# Nanobody edits against a LytTR-family regulator

The target was a LytTR-family two-component transcriptional regulator from Bacteroidota, possibly just one domain of it.

Target sequence: MLKCLIVDDDLMARTAMENLCKRAENLEIAASFASAEEALQFLNNDRVDLIFLDVEMPGLSGIELMDRLSSFPHIIITSARTEYAYEAFEYQVVDYLKKPITFLRFQRAMEKVLDAERRIQKYKEEAKDVYIREEGKLVRISLDDILFFENLGDYVTIRTANGKRHIIHGTMKGIDSKMKDPRFVKVHRSYIINLDKIKDIEENTLVIAETVIPISRSHKQGLLNRLNFL

The binder was a 121-residue nanobody (VHH), starting from: QVQLVESGGGLVQPGGSLRLSCAASGFTFDALYETWVRQAPGKGPEWIATIWDDGGTFYADSTKGRFTISRDNAKNTLYLQMTSLKPEDTALYYCARMAYDYSTEKYVYYRGPGTQVTVSS

Co-folded model of the target and the binder:
């Protein structure tokens, strides 16, 4: 389910776009704004996956809005005219929709958004590294070096093969949802382990690099299903 | 002159049926979609159903299965077939059309004055 924002100063254009979005599967309208200023204020506190953006607005234009984004969701530009296409090209927008926007043309633009999302997801699943924020800086950690994640209250510790511990703010649920590599498996409410680093498994525990890690009853079958038995 | 005019409303008993019509005239450009909306006394407008230029239809949950939107392009007329009517369906029903005016480069929304439907024993 993608969240989208609609930004267009014309009420009827916003209404038309809202109805196109409601007709689409897997798309949710987060908000609809008449100005770039309102959209920027919303984006300071919220994230969206996609913006349908009219480039011809009073005050801040759609082009100026794109210059001011602190993040860069997928952008589909809308306009009654075609002359802005070259200018928008520099912002790597997903598509450019000339008004009036038919459902067929809207569907083709959405296919491009979904393709772009699939490529991003595939890249994350094939990644060899992760970045964490530690003490105000970004630190790169190779997935091959990670032994396990351990819950420590409001923080998660990351144990690496070189003996280092990294401490990040977050939850085990958050880590579990973000770790796309299949080698990482939750075995206990407090532990996510690297399958490639298991030394041995006993009835209710496993060992990684001299550390004994408990296996909860609810996670045991999931762990065993991931193992390659002879 | 662009006009939408509804007809077919009236008084009907609970469980009854009505067919509303919306005749369109004076249009020089294609509609993107057409819709039925109702407004009960003291309440805001409530969307009922939409039919798109490609024939796709969509319904509000409150009326799904009981109401059917359709159109006759030869007569330039939109219909709402209503069945199993309930007292809470009492409202002013109006049709609306979203179109695009190429000369002004603007979307244009048209609606009719509405037709009253009253469901009462």
């Amino acid at each position: 389910m993608l969240k989208c924002l609609i930004v267009d100063d014309d009420l009827m254009a916003r209404t038309a776009m809202e109805n196109l979005c409601k007709r689409a599967e897997n798309l949710e309208i987060a908000a609809s704004f008449a100005s770039a200023e309102e959209a920027l204020q919303f984006l300071n506190n919220d994230r969206v996956d996609l913006i349908f953006l009219d480039v011809e607005m009073p005050g801040l234009s759609g082009i100026e809005l794109m210059d001011r984004l602190s993040s860069f969701p997928h952008i589909i530009i809308t306009s009654a005219r075609t002359e802005y296409a070259y200018e928008a090209f520099e912002y790597q927008v997903v598509d450019y929709l000339k008004k009036p926007i038919t459902f067929l043309r809207f569907q083709r633009a959405m296919e491009k958004v979904l393709d772009a999302e699939r490529r991003i997801q595939k890249y994350k699943e094939e990644a060899k590294d992760v970045y964490i924020r530690e003490e105000g800086k970004l630190v790169r950690i190779s997935l091959d070096d990670i032994l396990f994640f351990e819950n420590l209250g409001d923080y998660v510790t990351i144990r690496t093969a070189n003996g280092k511990r990294h401490i990040i703010h977050g939850t085990m649920k958050g880590i579990d949802s973000k770790m796309k590599d299949p080698r990482f498996v939750k075995v206990h409410r407090s532990y996510i382990i690297n399958l490639d680093k298991i030394k041995d498994i006993e009835e209710n525990t496993l060992v990684i690099a001299e550390t004994v890690i408990p296996i909860s009853r609810s996670h045991k079958q999931g762990l065993l299903n991931r193992l390659n038995f002879l | 002159q662009v006009q939408l005019v509804e007809s077919g409303g009236g008084l009907v008993q609970p469980g009854g049926s009505l067919r509303l019509s919306c005749a369109a005239s004076g249009f020089t450009f294609d509609a993107l979609y057409e819709t039925w909306v109702r407004q009960a006394p003291g309440k805001g407008p409530e969307w009922i159903a939409t039919i798109w230029d490609d024939g796709g239809t969509f319904y509000a949950d409150s009326t799904k299965g009981r109401f059917t939107i359709s159109r006759d392009n030869a007569k330039n007329t939109l219909y709402l077939q209503m069945t199993s009517l309930k007292p809470e369906d009492t409202a002013l029903y109006y049709c609306a059309r979203m179109a695009y005016d190429y000369s002004t480069e603007k979307y244009v929304y048209y609606r009719g004055p509405g037709t009253q439907v009253t469901v009462s024993s």

The site centred on a target helix, from Met12 to Arg23, and nearby loops containing Ala80, Lys99 and Pro100. Numbering is sequential along each chain, not by an antibody scheme, and edited residues are always the binder's.

Every structure and outcome here was computed, not measured. Each design was built on and compared with the best one so far, called the template.

## Design 1

The edits were phenylalanine 58 to glutamine in CDR2 and lysine 106 to tyrosine in CDR3. Phe58 had rested against target Arg23, while Lys106 grazed target Asp10. The design was far inferior by the score. No reliable binding pose emerged, so contacts could not explain the drop.

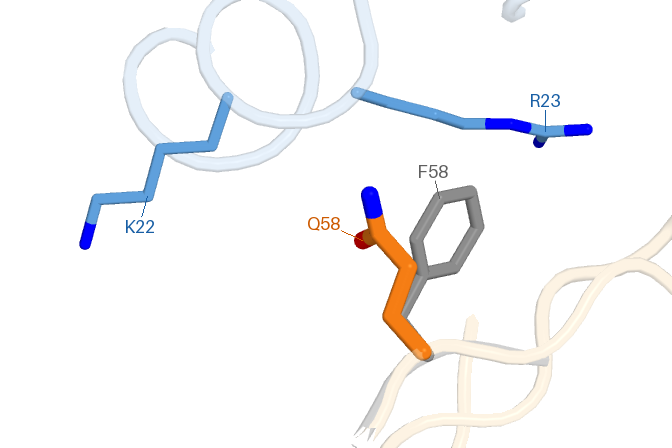
Phenylalanine 58 (gray) to glutamine (orange), overlaid on the template's pose, with target Lys22 and Arg23 (blue). Throughout, dashed lines are the polar contacts of just the one model drawn; a bond that most other predictions lack is treated as absent in the text.

## Design 2

Two CDR3 residues changed: glutamate 105 to glycine and valine 108 to threonine. Glu105 had touched target Ala80 and paired with target Arg81, whereas Val108 had no consistent partner. By the score, this was far inferior. Its placement was uncertain, perhaps because glycine loosened the loop.

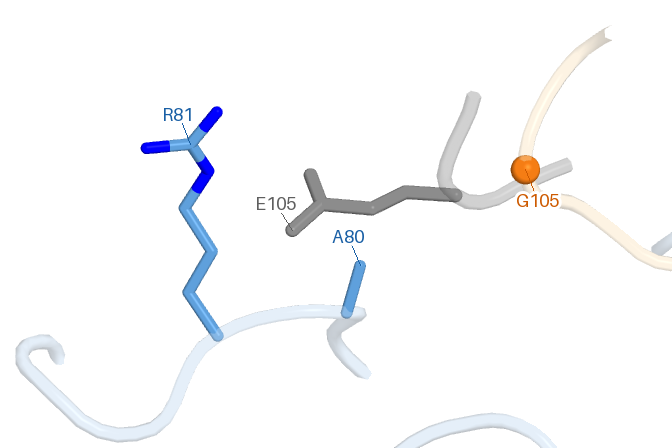
Glutamate 105 to glycine, overlaid on the template's pose, with target Ala80 and Arg81.

## Design 3

This design took aspartate 54 to serine in CDR2 and tyrosine 107 to aspartate in CDR3. Asp54 had formed a salt bridge with target Arg23. Tyr107 had contacted target Met12, Ala13, Ala16, Lys99 and Pro100, and hydrogen-bonded to the backbone of target Ile101. The result was far inferior by the score, with no dependable pose. Losing a ring that spanned helix and loop probably hurt, though neither edit was tested alone.

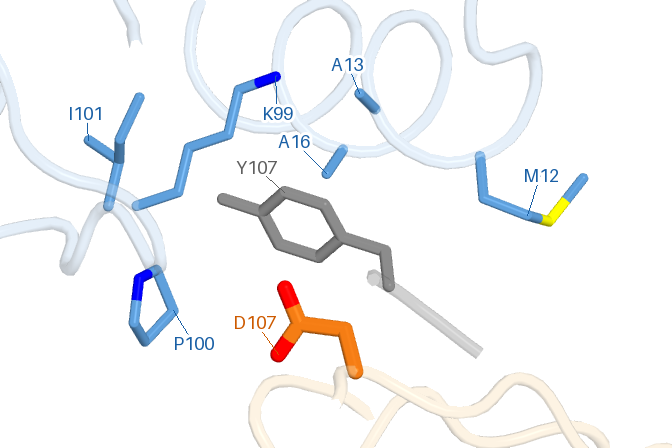
Tyrosine 107 to aspartate, overlaid on the template's pose, with target Met12, Ala16, Pro100 and Ile101.

## Design 4

Tyrosine 33 to valine in CDR1 accompanied tryptophan 52 to leucine in CDR2. Tyr33 had hydrogen-bonded to target Asn19, and Trp52 had covered target Asn19, Leu20 and Arg23. The pair proved far inferior by the score and could not be placed reliably. The smaller side chains may have covered the helix too poorly.

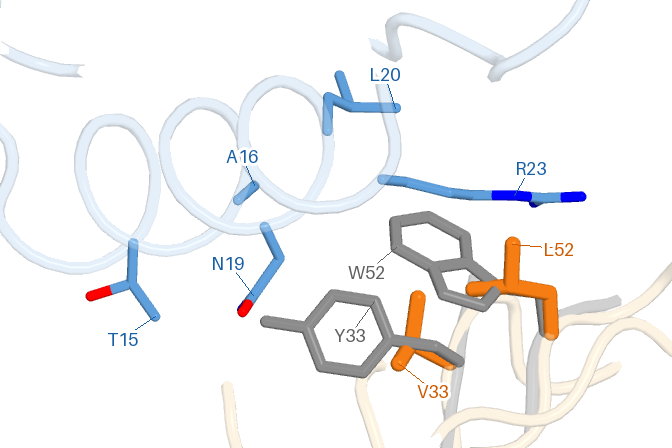
Tryptophan 52 to leucine and tyrosine 33 to valine, overlaid on the template's pose, with target Asn19, Leu20 and Arg23.

## Design 5

The edits were tyrosine 33 to isoleucine and phenylalanine 58 to isoleucine, replacing rings that had met target Asn19 and Arg23, respectively. This design was far superior by the score and became the template.

Ile33 sat against target Ala16, and Ile58 reached target Asn19, Lys22 and Arg23. Binder Thr50 also gained a hydrogen bond to target Asn19. The compact, branched side chains may have fitted the helix more closely, but the credit belongs to the pair.

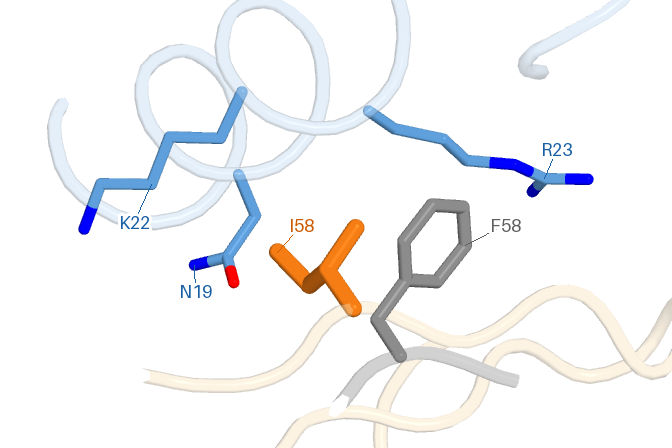
Phenylalanine 58 to isoleucine, with target Asn19, Lys22 and Arg23.

## Design 6

Aspartate 54 to proline came with tyrosine 100 to glycine in CDR3. Asp54 had paired with target Arg23, and Tyr100 had lain against target Lys99 and Pro100. The outcome was far inferior by the score, without a trustworthy pose. Besides removing contacting groups, proline and glycine could each have reshaped a loop.

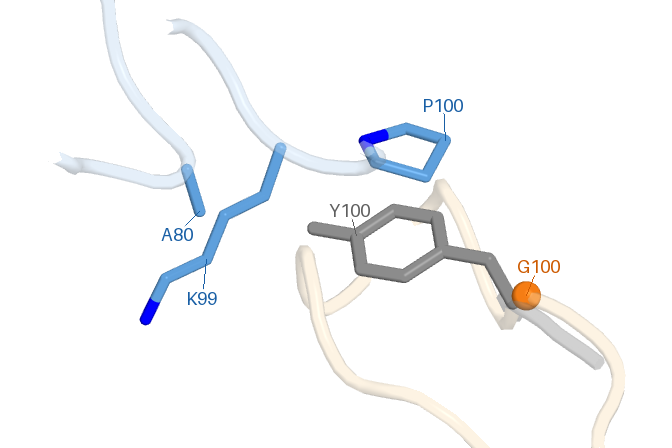
Tyrosine 100 to glycine, overlaid on the template's pose, with target Ala80, Lys99 and Pro100.

## Design 7

Next came isoleucine 58 to aspartate and tyrosine 100 to methionine. Ile58 had touched target Asn19, Lys22 and Arg23, and Tyr100 had met target Lys99 and Pro100. By the score, the design was far inferior, and its pose was unresolved. Flexible methionine may have been a poor substitute for a flat ring, or aspartate costly to desolvate.

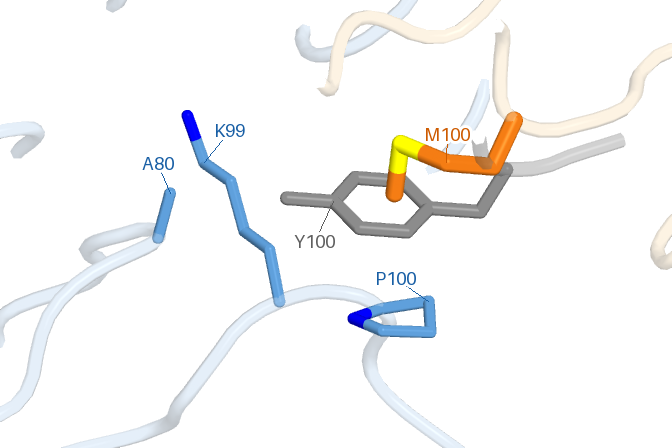
Tyrosine 100 to methionine, overlaid on the template's pose, with target Ala80, Lys99 and Pro100.

## Design 8

This design combined tryptophan 52 to leucine with tyrosine 100 to aspartate. Trp52 had lain across target Asn19, Leu20 and Arg23, and Tyr100 across target Lys99 and Pro100. It was far inferior by the score. No convincing complex was predicted, plausibly because both helix and loop lost an aromatic partner.

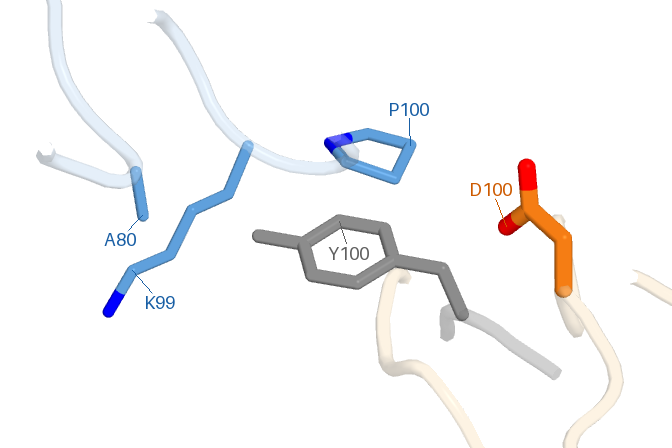
Tyrosine 100 to aspartate, overlaid on the template's pose, with target Ala80, Lys99 and Pro100.

## Design 9

Isoleucine 58 to glutamine was paired with tyrosine 109 to glutamine in CDR3. Ile58 had contacted target Asn19, Lys22 and Arg23, while Tyr109 leaned on target Met12. The design was superior by the score, and both edits were carried forward.

Gln58 retained only target Arg23, and Gln109 still met target Met12. Binder Ile33 picked up target Asn19, but binder Thr50 lost its hydrogen bond there, and binder Met98 lost target Met12. These contacts do not readily explain the gain. Polar glutamine perhaps suited partly exposed positions.

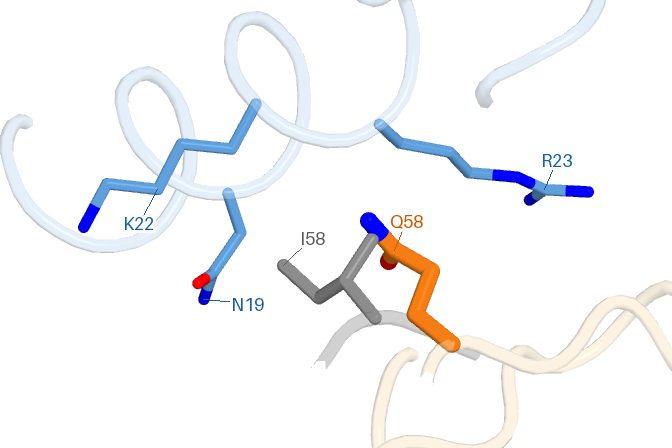
Isoleucine 58 to glutamine, with target Asn19, Lys22 and Arg23.

## Design 10

The edits were tyrosine 100 to aspartate and glutamate 105 to glutamine. Tyr100 had covered target Lys99 and Pro100, and Glu105 had engaged target Ala80 and Arg81. This was far inferior by the score and lacked a reliable pose. A carboxylate probably could not replace the ring's packing, even near a lysine, although the second edit clouds that reading.

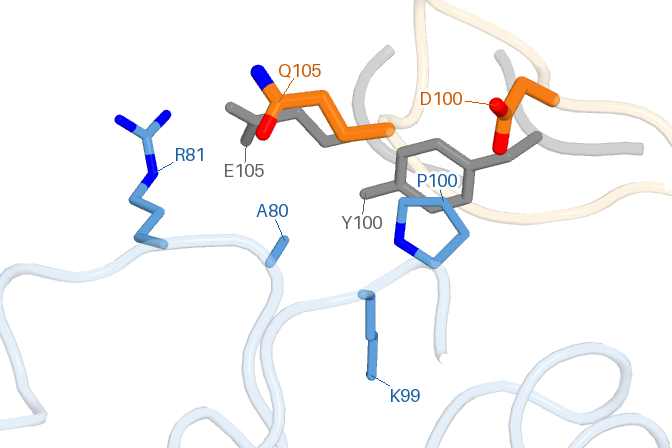
Glutamate 105 to glutamine and tyrosine 100 to aspartate, overlaid on the template's pose, with target Ala80, Arg81, Lys99 and Pro100.

## Design 11

Glycine 56 to alanine in CDR2 joined tyrosine 102 to glutamate in CDR3. Gly56 had brushed target Arg23, and Tyr102 had pressed against target Pro100. The design was inferior by the score. Ala56 stayed in marginal contact, while Glu102 only skimmed the proline, suggesting that a charged group suited this nonpolar surface less than a ring did.

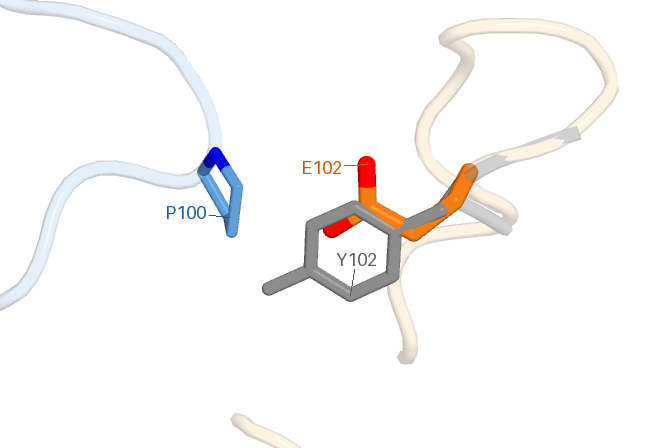
Tyrosine 102 to glutamate, with target Pro100.

## Design 12

This design took glutamate 34 to methionine in CDR1 and aspartate 53 to glutamate in CDR2. Neither old residue had consistently touched the target. By the score, it was far inferior. Met34 found no steady partner, while Glu53 gained a hydrogen bond to the backbone of target Phe103. The contacts leave the loss unexplained.

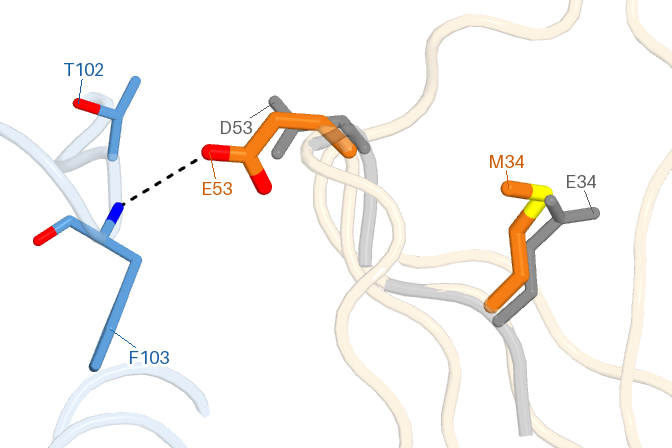
Aspartate 53 to glutamate and glutamate 34 to methionine, with target Thr102 and Phe103.

## Design 13

Tryptophan 52 to arginine came with glutamine 109 to methionine. Trp52 had spanned target Asn19, Leu20 and Arg23, and Gln109 had touched target Met12. The result was far inferior by the score, with an uncertain pose. Placing a positive charge beside target Arg23 may have contributed.

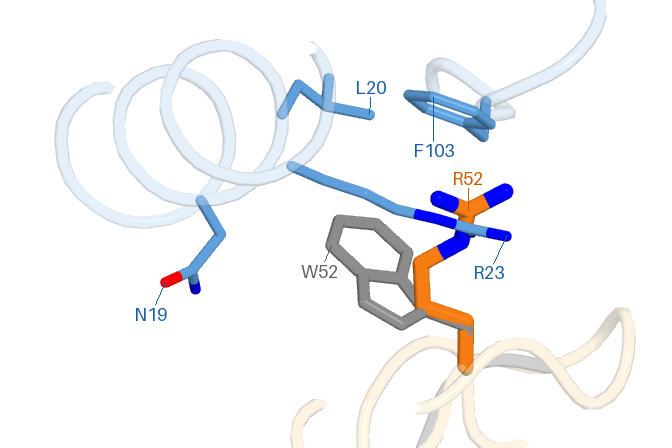
Tryptophan 52 to arginine, overlaid on the template's pose, with target Asn19, Leu20, Arg23 and Phe103.

## Design 14

The edits were isoleucine 33 to tyrosine and glutamate 105 to serine. Ile33 had rested on target Asn19, while Glu105 had touched target Ala80 and formed a salt bridge with target Arg81. Superior by the score, this design became the template.

Tyr33 again both contacted and hydrogen-bonded to target Asn19, while Ser105 only grazed target Ala80. Binder Met98 regained target Met12 and lost target Ala16. The restored hydrogen bond may have helped, and the salt bridge appeared dispensable in this setting.

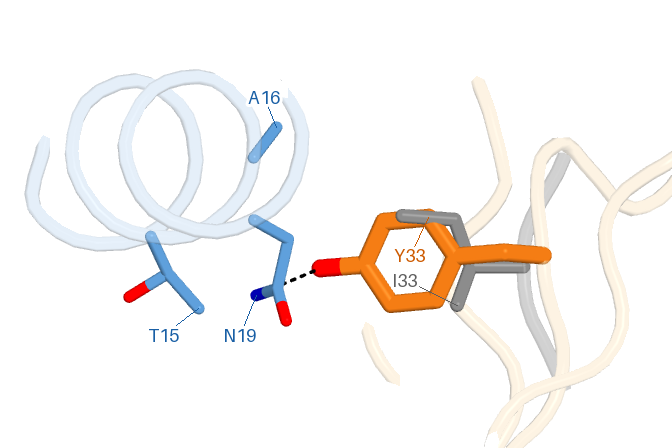
Isoleucine 33 to tyrosine, with target Thr15, Ala16 and Asn19.

## Design 15

Tyrosine 33 to arginine accompanied tyrosine 102 to alanine. Tyr33 had hydrogen-bonded to target Asn19, and Tyr102 had sat on target Pro100. The pair was far inferior by the score and yielded no dependable pose. The added charge, the lost rings or both could have been responsible.

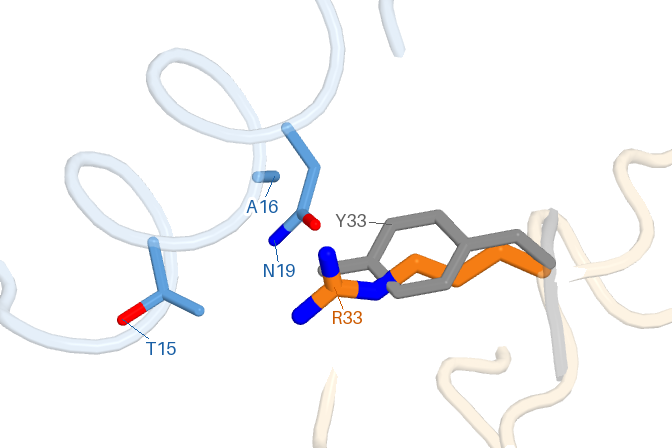
Tyrosine 33 to arginine, overlaid on the template's pose, with target Thr15, Ala16 and Asn19.

## Design 16

This design combined tryptophan 52 to glutamate with glutamine 58 to tryptophan. Both old residues had touched target Arg23, with Trp52 also covering target Asn19 and Leu20. It was far inferior by the score and could not be placed with confidence. Apparently, neither a possible charge pair nor a ring elsewhere made up for Trp52.

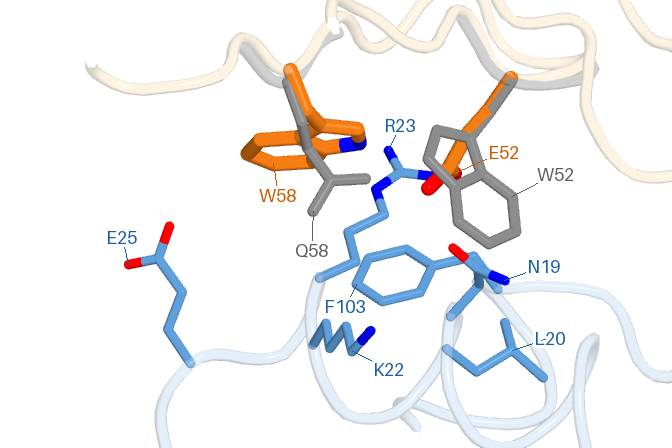
Tryptophan 52 to glutamate and glutamine 58 to tryptophan, overlaid on the template's pose, with target Asn19, Leu20, Lys22 and Arg23.

## What the predictions favored

Design 14 was the best overall, far superior to the start by the score. Its net edits were phenylalanine 58 to glutamine, glutamate 105 to serine and tyrosine 109 to glutamine, and its interface was predicted with confidence.

Final sequence: QVQLVESGGGLVQPGGSLRLSCAASGFTFDALYETWVRQAPGKGPEWIATIWDDGGTQYADSTKGRFTISRDNAKNTLYLQMTSLKPEDTALYYCARMAYDYSTSKYVQYRGPGTQVTVSS

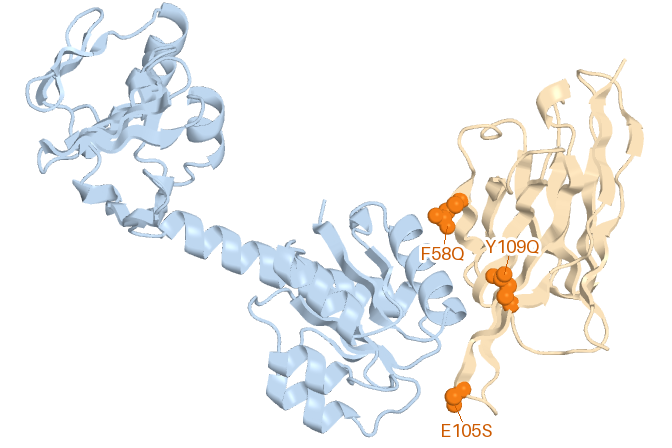
The final complex, with the target pale blue, the binder pale orange and side chains that differ from the start as orange spheres.

The predictions favored an aromatic core on the binder: Trp52 on the target helix, Tyr100 and Tyr102 at target Pro100, and Tyr107 bridging helix and loop. Around it, binder Leu32 and Met98 supplied nonpolar packing, and binder Asp54 offered a negative charge to target Arg23.

Other binder positions allowed more choice, depending on the accompanying edits. Tyrosine or isoleucine served at 33, isoleucine or glutamine at 58, glutamate or serine at 105, and tyrosine or glutamine at 109.

The predictions disfavored designs that replaced a core ring, particularly with a charged or much smaller residue, or introduced glycine or proline at loop contacts. Since every edit came in a pair, these preferences for single positions remain inferences.